The site on this target, a carrier domain-containing protein from Actinomycetes, posed a problem of mixed chemistry. Hydrophobic side chains on its helices and an adjoining loop lay close to acidic residues and an arginine. A binder had to cover the greasy surface without stranding those charges away from water.

Target sequence: MNSPGPTSPVTGLRDWLRERVAHYAERDPGSIDPAARLTAYGLDSVYALILCGDLEDHTGIVLEPTVVWDHPTIDGLAAHIEGLAARTGSPGDAR

Starting binder, a helical miniprotein of 87 residues: MSELEKEIELIEKIEKAIRWLYRLFDYFKDKFDEETRELFEKLINDIRDALLELRDKFGDEEGVEKAIDELLKNLEKAREYLYEAFR

Computed backbone of the complex, before any changes:
């Protein structure tokens, strides 16, 4: 019996976010604290907008426009989006 | 990784970010006040500054300069929209 498959939109989301934040901050992914605010890494609101687009593209989940400001840490973002994915297990709102 | 490839990626990400900016405008449209206007004006200026820095570093490439100039025009339209919304 295989795992549910790699098609879960939030599989490994925390690790993915860590790598995205590390990429934009030009840091090693291992140095990224998922509980720290993104601004601790010098990522301003421009990168918050960029990350919003990355998240929507990666997950396919329609997100509120303010999602990164509402959840300004990797842990908070991941938990929120994981919760959205679980609540919308059938993709009624997805296009 | 080539610095040019990284810059091209960032330009594409900024294009998407400008489209996301309009979603923020719509989200706050009924709640525009002085603080909201100042926040969005700062965000627009930060995007402009990022685009100008990229143009300074890599604008010798004609395709890159043209792409950045189009994004700067789109950003100015967003600023005009913000100004009219706040009157």
């Amino acid at each position: 019996m295989n795992s549910p498959g790699p098609t879960s939109p939030v599989t490994g989301l925390r690790d993915w976010l860590r790598e995205r934040v590390a990429h934009y901050a030009e840091r090693d992914p291992g140095s990224i604290d998922p509980a720290a605010r993104l601004t601790a890494y010098g990522l301003d609101s421009v990168y918050a907008l960029i990350l919003c687009g990355d998240l929507e593209d990666h997950t396919g989940i329609v997100l509120e426009p303010t999602v990164v400001w509402d959840h300004p840490t990797i842990d908070g973002l991941a938990a929120h989006i994981e919760g959205l994915a679980a609540r919308t297990g059938s993709p009624g709102d997805a296009r | 990784m080539s610095e040019l490839e990284k810059e091209i990626e960032l330009i594409e990400k900024i294009e998407k970010a400008i489209r996301w900016l309009y979603r923020l405008f719509d989200y706050f449209k009924d709640k525009f006040d002085e603080e909201t206007r100042e926040l969005f004006e700062k965000l627009i200026n930060d995007i402009r500054d990022a685009l100008l820095e990229l143009r300074d570093k890599f604008g010798d490439e004609e395709g890159v300069e043209k792409a950045i100039d189009e994004l700067l025009k789109n950003l100015e339209k967003a600023r005009e929209y913000l100004y009219e919304a706040f009157r």

All structures were computed, and every verdict on binding came from assessing those modelled interfaces, with nothing measured. A script made substitutions in the binder, building each mutant on the incumbent, the best design so far, and comparing the two.

## Mutant 1

Changing leucine 10 to isoleucine and isoleucine 47 to phenylalanine was predicted to stabilize the complex. In the binder's first helix, position 10 traded target Tyr47 for Tyr24. In the second, Phe47 kept its predecessor's contact with target Val46 and also reached Leu49. Fuller hydrophobic coverage may have outweighed the loss of hydrogen bonds to the target's loop backbone. Both substitutions were carried forward.

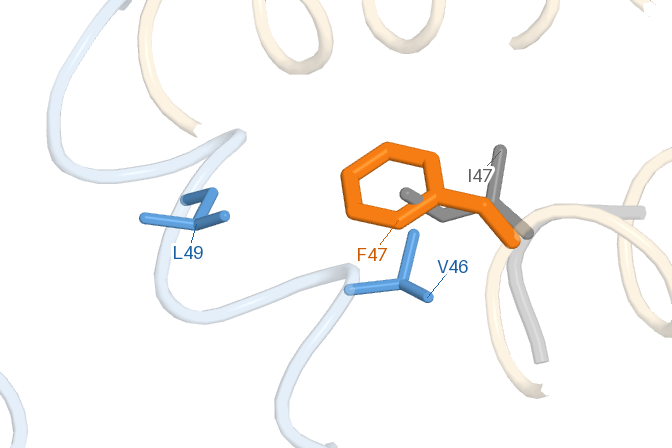
Isoleucine 47 to phenylalanine beside target Val46 and Leu49, with the old side chain gray, the new one orange and target residues blue. The close-ups each come from a single predicted structure, whose polar contacts are dashed; a bond that most other predictions lack is treated as absent in the text.

## Mutant 2

Tryptophan 20 to phenylalanine, with tyrosine 27 to phenylalanine, was expected to reduce affinity sharply. The binder's Phe20 retained the tryptophan's neighbours, including target Leu49, Cys52 and Pro65, while Phe27 lost touch with target Glu64. Both rings had shed a hydrogen-bond donor, but such modest contact changes did not explain so large a penalty.

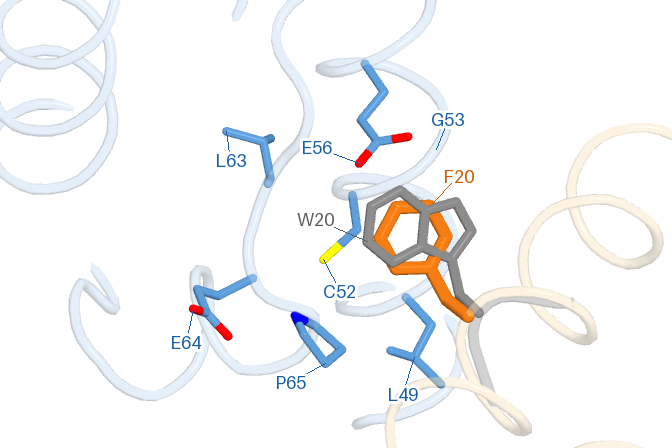
Tryptophan 20 to phenylalanine near target Leu49, Cys52, Glu56 and Pro65.

## Mutant 3

A large destabilization was predicted for arginine 23 to aspartate with phenylalanine 28 to methionine. The binder's Arg23 had formed a salt bridge with target Glu56, which the shorter, negative aspartate could not replace. Its Met28 also let go of target Thr66, where the ring had rested. Either loss could have mattered.

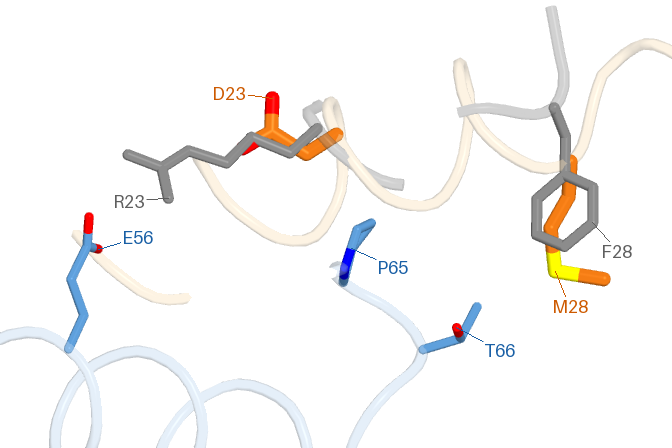
Arginine 23 to aspartate and phenylalanine 28 to methionine, with target Glu56, Pro65 and Thr66.

## Mutant 4

Glutamate 9 to isoleucine, isoleucine 14 to glycine and leucine 24 to alanine were together expected to reduce affinity severely. The mutant could not be placed reliably on the target. Previously, the binder's Glu9 had paired with target Arg20, its Ile14 had grazed Val46 and Ile50, and its Leu24 had covered Pro65, Thr66 and Trp69. Lost charge and bulk may have hurt, and glycine can also loosen a helix.

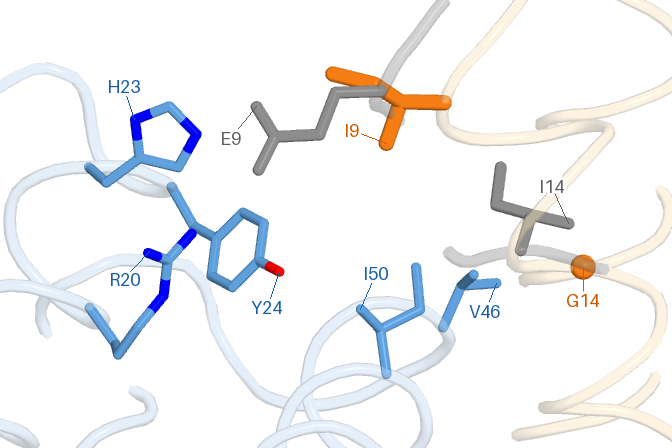
Glutamate 9 to isoleucine and isoleucine 14 to glycine, with target Arg20, His23, Val46 and Ile50.

## Mutant 5

The combination of isoleucine 10 to valine, tryptophan 20 to isoleucine and phenylalanine 47 to leucine was predicted to destabilize the complex. Each smaller side chain gave up target surface: Tyr24 at binder position 10, Gly53 and Glu56 at position 20, and Leu49 at position 47. The binder's Glu9 also left target Arg20 and His23. With losses so widespread, no single substitution could be blamed.

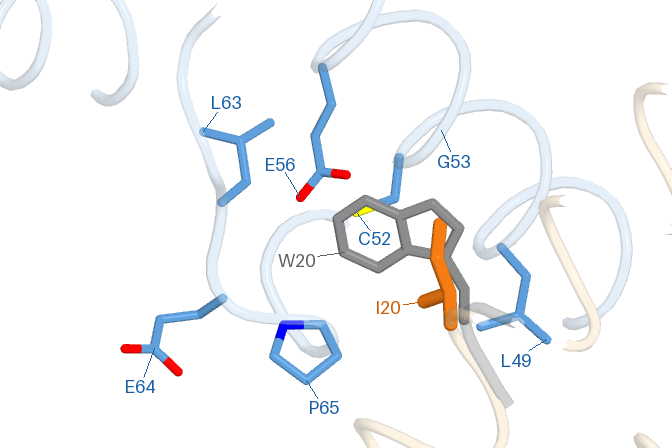
Tryptophan 20 to isoleucine near target Leu49, Cys52, Gly53 and Pro65.

## Mutant 6

Expected affinity fell steeply with glutamate 9 to threonine, leucine 43 to asparagine and phenylalanine 47 to isoleucine. The binder's Thr9 lost the salt bridge to target Arg20, and its Ile47 no longer reached Leu49. Its Asn43 hydrogen-bonded to target Ser45, where leucine had simply packed, and touched Leu49. New hydrogen bonds, which must compete with water, apparently could not offset the losses.

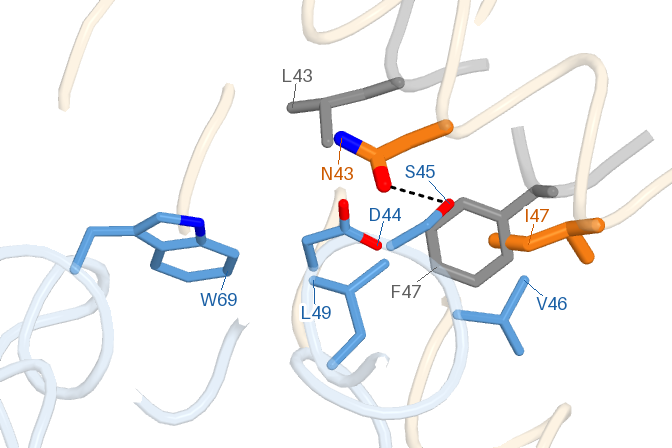
Leucine 43 to asparagine and phenylalanine 47 to isoleucine, with target Ser45, Val46 and Leu49.

## Mutant 7

Methionine 1 to phenylalanine, isoleucine 14 to tyrosine and leucine 43 to histidine were predicted to destabilize the complex greatly. The binder's Tyr14 pressed more fully against target Val46 and Ile50, and its His43 stayed on Ser45. However, binder positions 1 and 9 both left target His23, and the bridge to Arg20 broke. The bulky tyrosine may have pushed that end of the helix away.

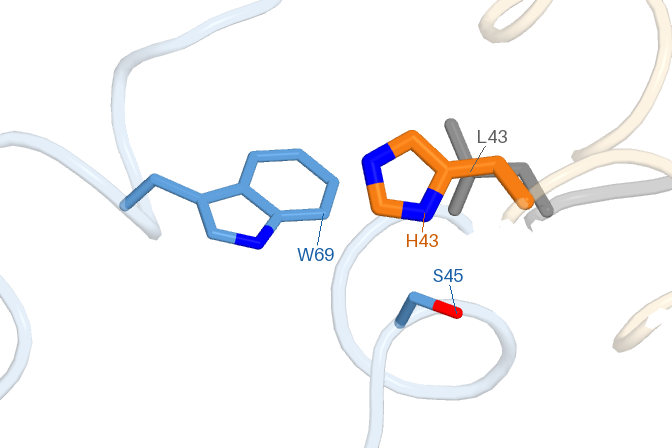
Leucine 43 to histidine, with target Ser45 and Trp69.

## Mutant 8

With lysine 13 to asparagine, leucine 24 to tyrosine and phenylalanine 28 to tyrosine, a major reduction in affinity was expected. No dependable binding arrangement emerged. The binder's Lys13 had laid its chain on target Ile50 and paired with Asp54, a dual role ill suited to short, neutral asparagine. The tyrosines may also have crowded the target around Pro65 and Thr66.

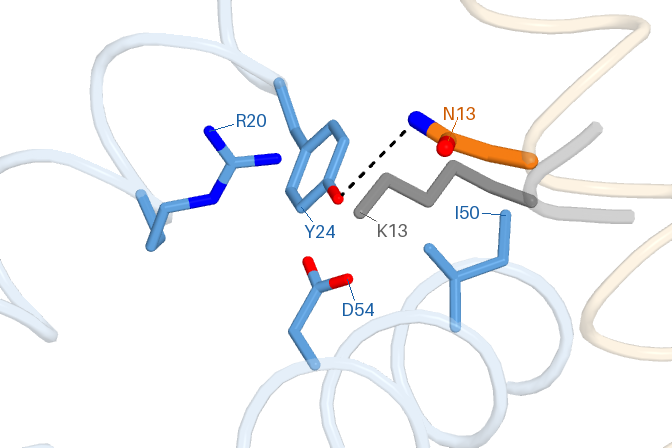
Lysine 13 to asparagine near target Arg20, Ile50 and Asp54.

## Mutant 9

Alanine 17 to glutamine plus tryptophan 20 to serine was predicted to be strongly destabilizing. The binder's Gln17 remained against target Leu49 and Ile50, but its Ser20 held none of the tryptophan's contacts, and nearby packing on Leu49, Pro65 and Trp69 lapsed. A small polar residue probably left the hydrophobic centre poorly covered.

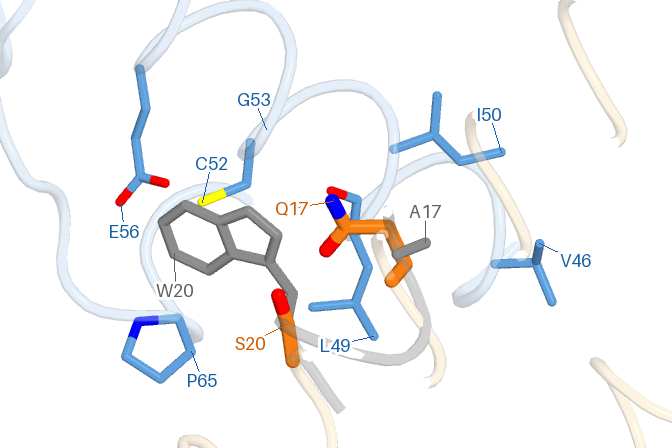
Tryptophan 20 to serine and alanine 17 to glutamine, with target Leu49, Ile50, Cys52 and Pro65.

## Mutant 10

Lysine 6 to arginine, glutamate 9 to valine and phenylalanine 28 to isoleucine lowered the expected affinity. Binder position 6 had only brushed the target and now made no lasting contact. The binder's Val9 gave up target Arg20 and His23, its Ile28 merely skimmed Thr66, and its Ile10 left Tyr24. Contacts thus thinned at both ends of the helix.

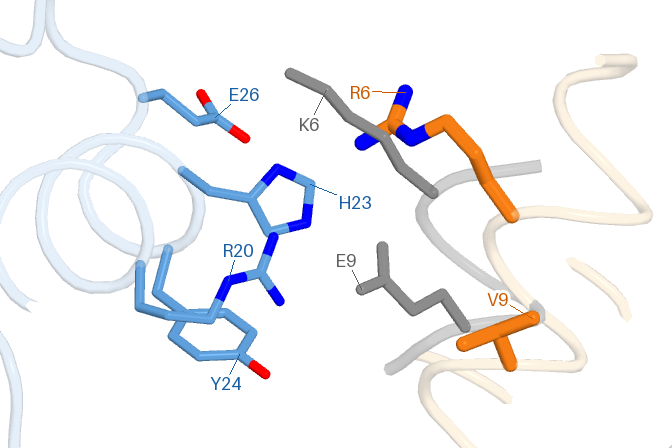
Glutamate 9 to valine and lysine 6 to arginine, with target Arg20, His23 and Glu26.

## Mutant 11

Substituting lysine 13 to valine and arginine 23 to glutamine was predicted to destabilize the complex substantially. Their salt bridges to target Asp54 and Glu56 disappeared, although the binder's Val13 still touched Ile50. The binder shifted, its Lys16 picking up target Asp54 while its Glu9 left Arg20. The original charge pairs may have helped hold the helix in register.

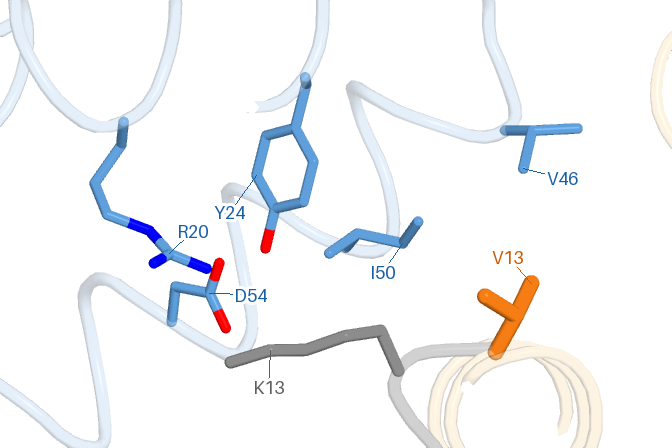
Lysine 13 to valine near target Arg20, Ile50 and Asp54.

## Mutant 12

Lysine 16 to threonine, tryptophan 20 to isoleucine and alanine 50 to methionine were expected to enhance affinity. The binder's Thr16 surrendered a salt bridge to target Asp57, and its Ile20 covered less, keeping Cys52 and Pro65. Its Met50, however, reached target Val46 and Tyr47, where alanine had made no lasting contact. Hydrogen bonds also formed from binder Arg23 to the target's Leu63 backbone and from binder Asp46 to Ser45.

Flexible, nonpolar methionine plausibly suited that hydrophobic patch, though its contribution was not isolated. Ile20 had also appeared in mutant 5, so its merit remained uncertain. All three substitutions passed into the new incumbent.

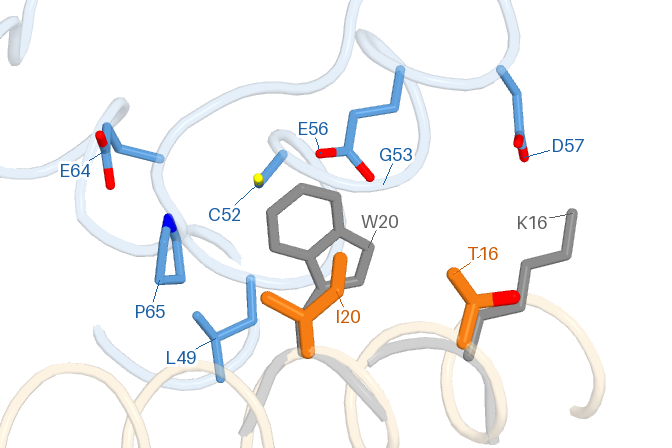
Tryptophan 20 to isoleucine and lysine 16 to threonine, with target Cys52, Gly53, Asp57 and Pro65.

## Mutant 13

Destabilization was predicted for isoleucine 10 to lysine, lysine 13 to glutamate and tyrosine 27 to phenylalanine. Binder position 10, by now without a stable partner, only grazed target Tyr47. The binder's Glu13 paired with target Arg20 but faced the like charge of Asp54, reversing the lysine's situation, while its Phe27 lost Glu64. Pairing with Asp54 may have been the better bargain.

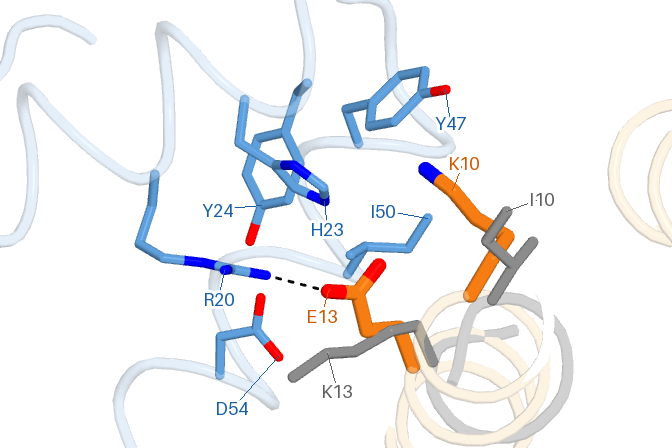
Lysine 13 to glutamate and isoleucine 10 to lysine, with target Arg20, Tyr47 and Asp54.

## Mutant 14

Isoleucine 10 to lysine, tyrosine 27 to phenylalanine and leucine 43 to threonine were expected to reduce affinity. Binder position 10 stayed disengaged, and Phe27 kept the tyrosine's loop contacts. The binder's Thr43 gained a hydrogen bond to target Ser45 but lost Val46, possibly a poor exchange for leucine's nonpolar reach.

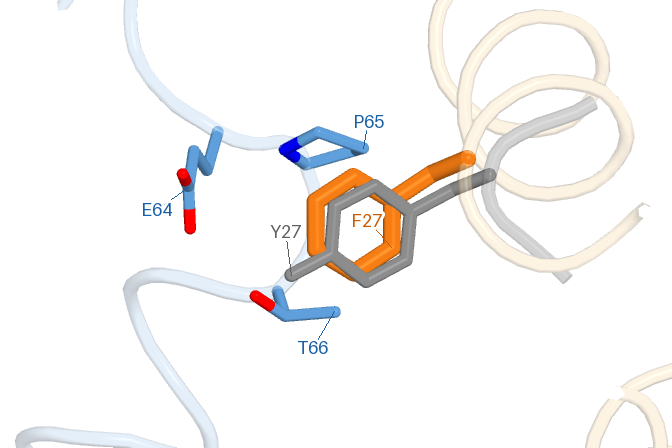
Tyrosine 27 to phenylalanine beside target Glu64, Pro65 and Thr66.

## Mutant 15

Pairing lysine 13 to glutamate with tyrosine 27 to phenylalanine brought a large predicted loss of stability. The binder's Phe27 held its contacts, and its Glu13 engaged target Arg20 and His23, yet again sat near Asp54, suggesting repulsion. The contacts did not show why mutant 13, differing only by its Lys10, had suffered less.

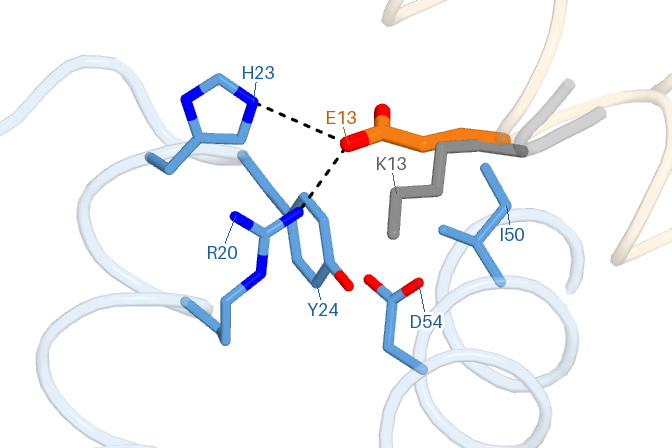
Lysine 13 to glutamate near target Arg20, His23 and Asp54.

## Mutant 16

Affinity was expected to drop drastically with alanine 17 to glutamate and aspartate 46 to serine. The modelling found no trustworthy placement. The binder's Ala17 had nestled against target Leu49 and Ile50, where burying a carboxylate would probably be costly. Its Asp46, which had hydrogen-bonded to target Ser45, was replaced too, so the cause stayed ambiguous.

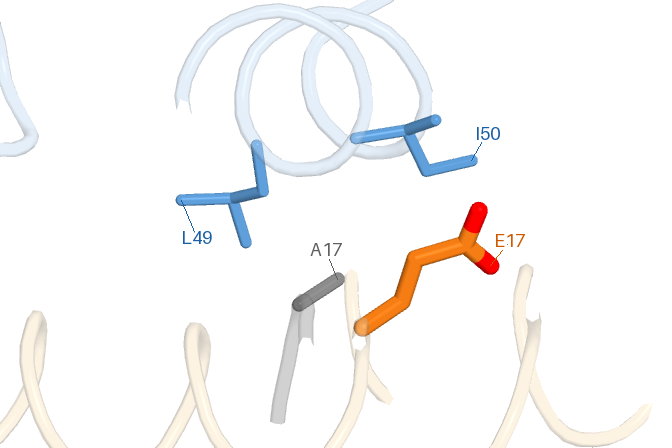
Alanine 17 to glutamate beside target Leu49 and Ile50.

## Mutant 17

Tyrosine 27 to phenylalanine with leucine 43 to threonine was predicted to destabilize the complex. The binder's Phe27 lost target Glu64, and its Thr43 again exchanged Val46 for a hydrogen bond to Ser45, while its Asp46 lost its own bond to that serine. The similar outcome of mutant 14 suggested that Lys10 had mattered little there.

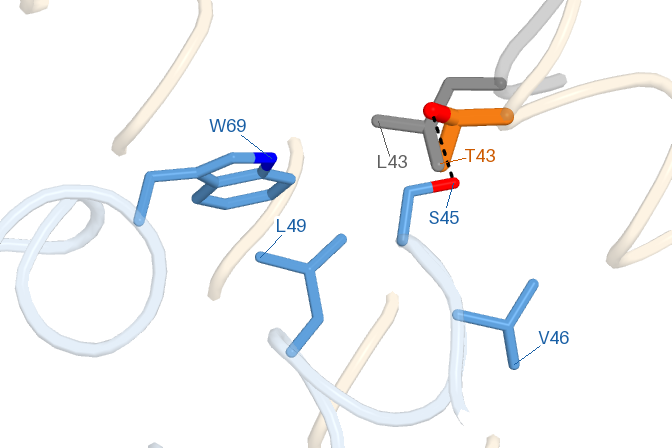
Leucine 43 to threonine near target Ser45, Val46 and Leu49.

## What the predictions favored

Mutant 12 was the best design overall, with a confidently modelled interface and higher expected affinity than the start. It carried Ile10, Thr16, Ile20, Phe47 and Met50.

Final sequence: MSELEKEIEIIEKIETAIRILYRLFDYFKDKFDEETRELFEKLINDFRDMLLELRDKFGDEEGVEKAIDELLKNLEKAREYLYEAFR

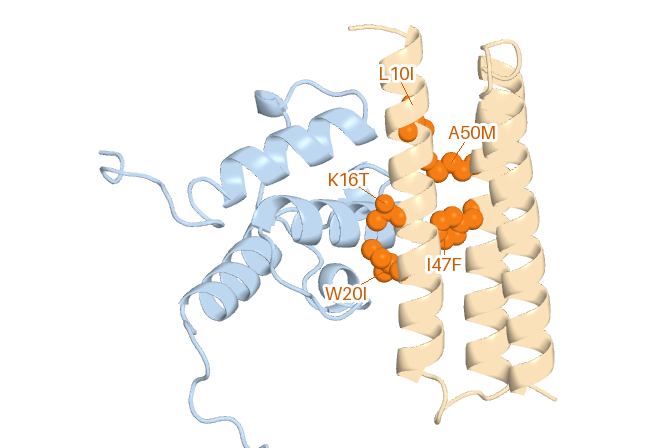
The final complex, with the target pale blue, the binder pale orange and side chains that differ from the start as orange spheres.

Because substitutions always came in groups, these preferences were inferences. The predictions favored broad nonpolar coverage of target Ser45, Val46, Tyr47 and Leu49 by the binder's Leu43, Phe47 and Met50. On the first helix, they favored small Ala17 against target Leu49 and Ile50, a hydrophobic residue at 20 over Cys52 and Pro65, and Leu24 against Pro65 and Trp69. The binder's Tyr27 and Phe28 covered the target loop around Thr66, and every mutant with Phe27 fared worse, though it was never tested alone.

Around this core, the predictions favored long, positive side chains at binder positions 13 and 23, facing target Asp54 and Glu56, with binder Asp46 hydrogen-bonding to Ser45. They weighed against neutralizing or reversing those positive charges, putting large polar residues at 17 or serine at 20, and trading the packing of Leu43 for a hydrogen bond.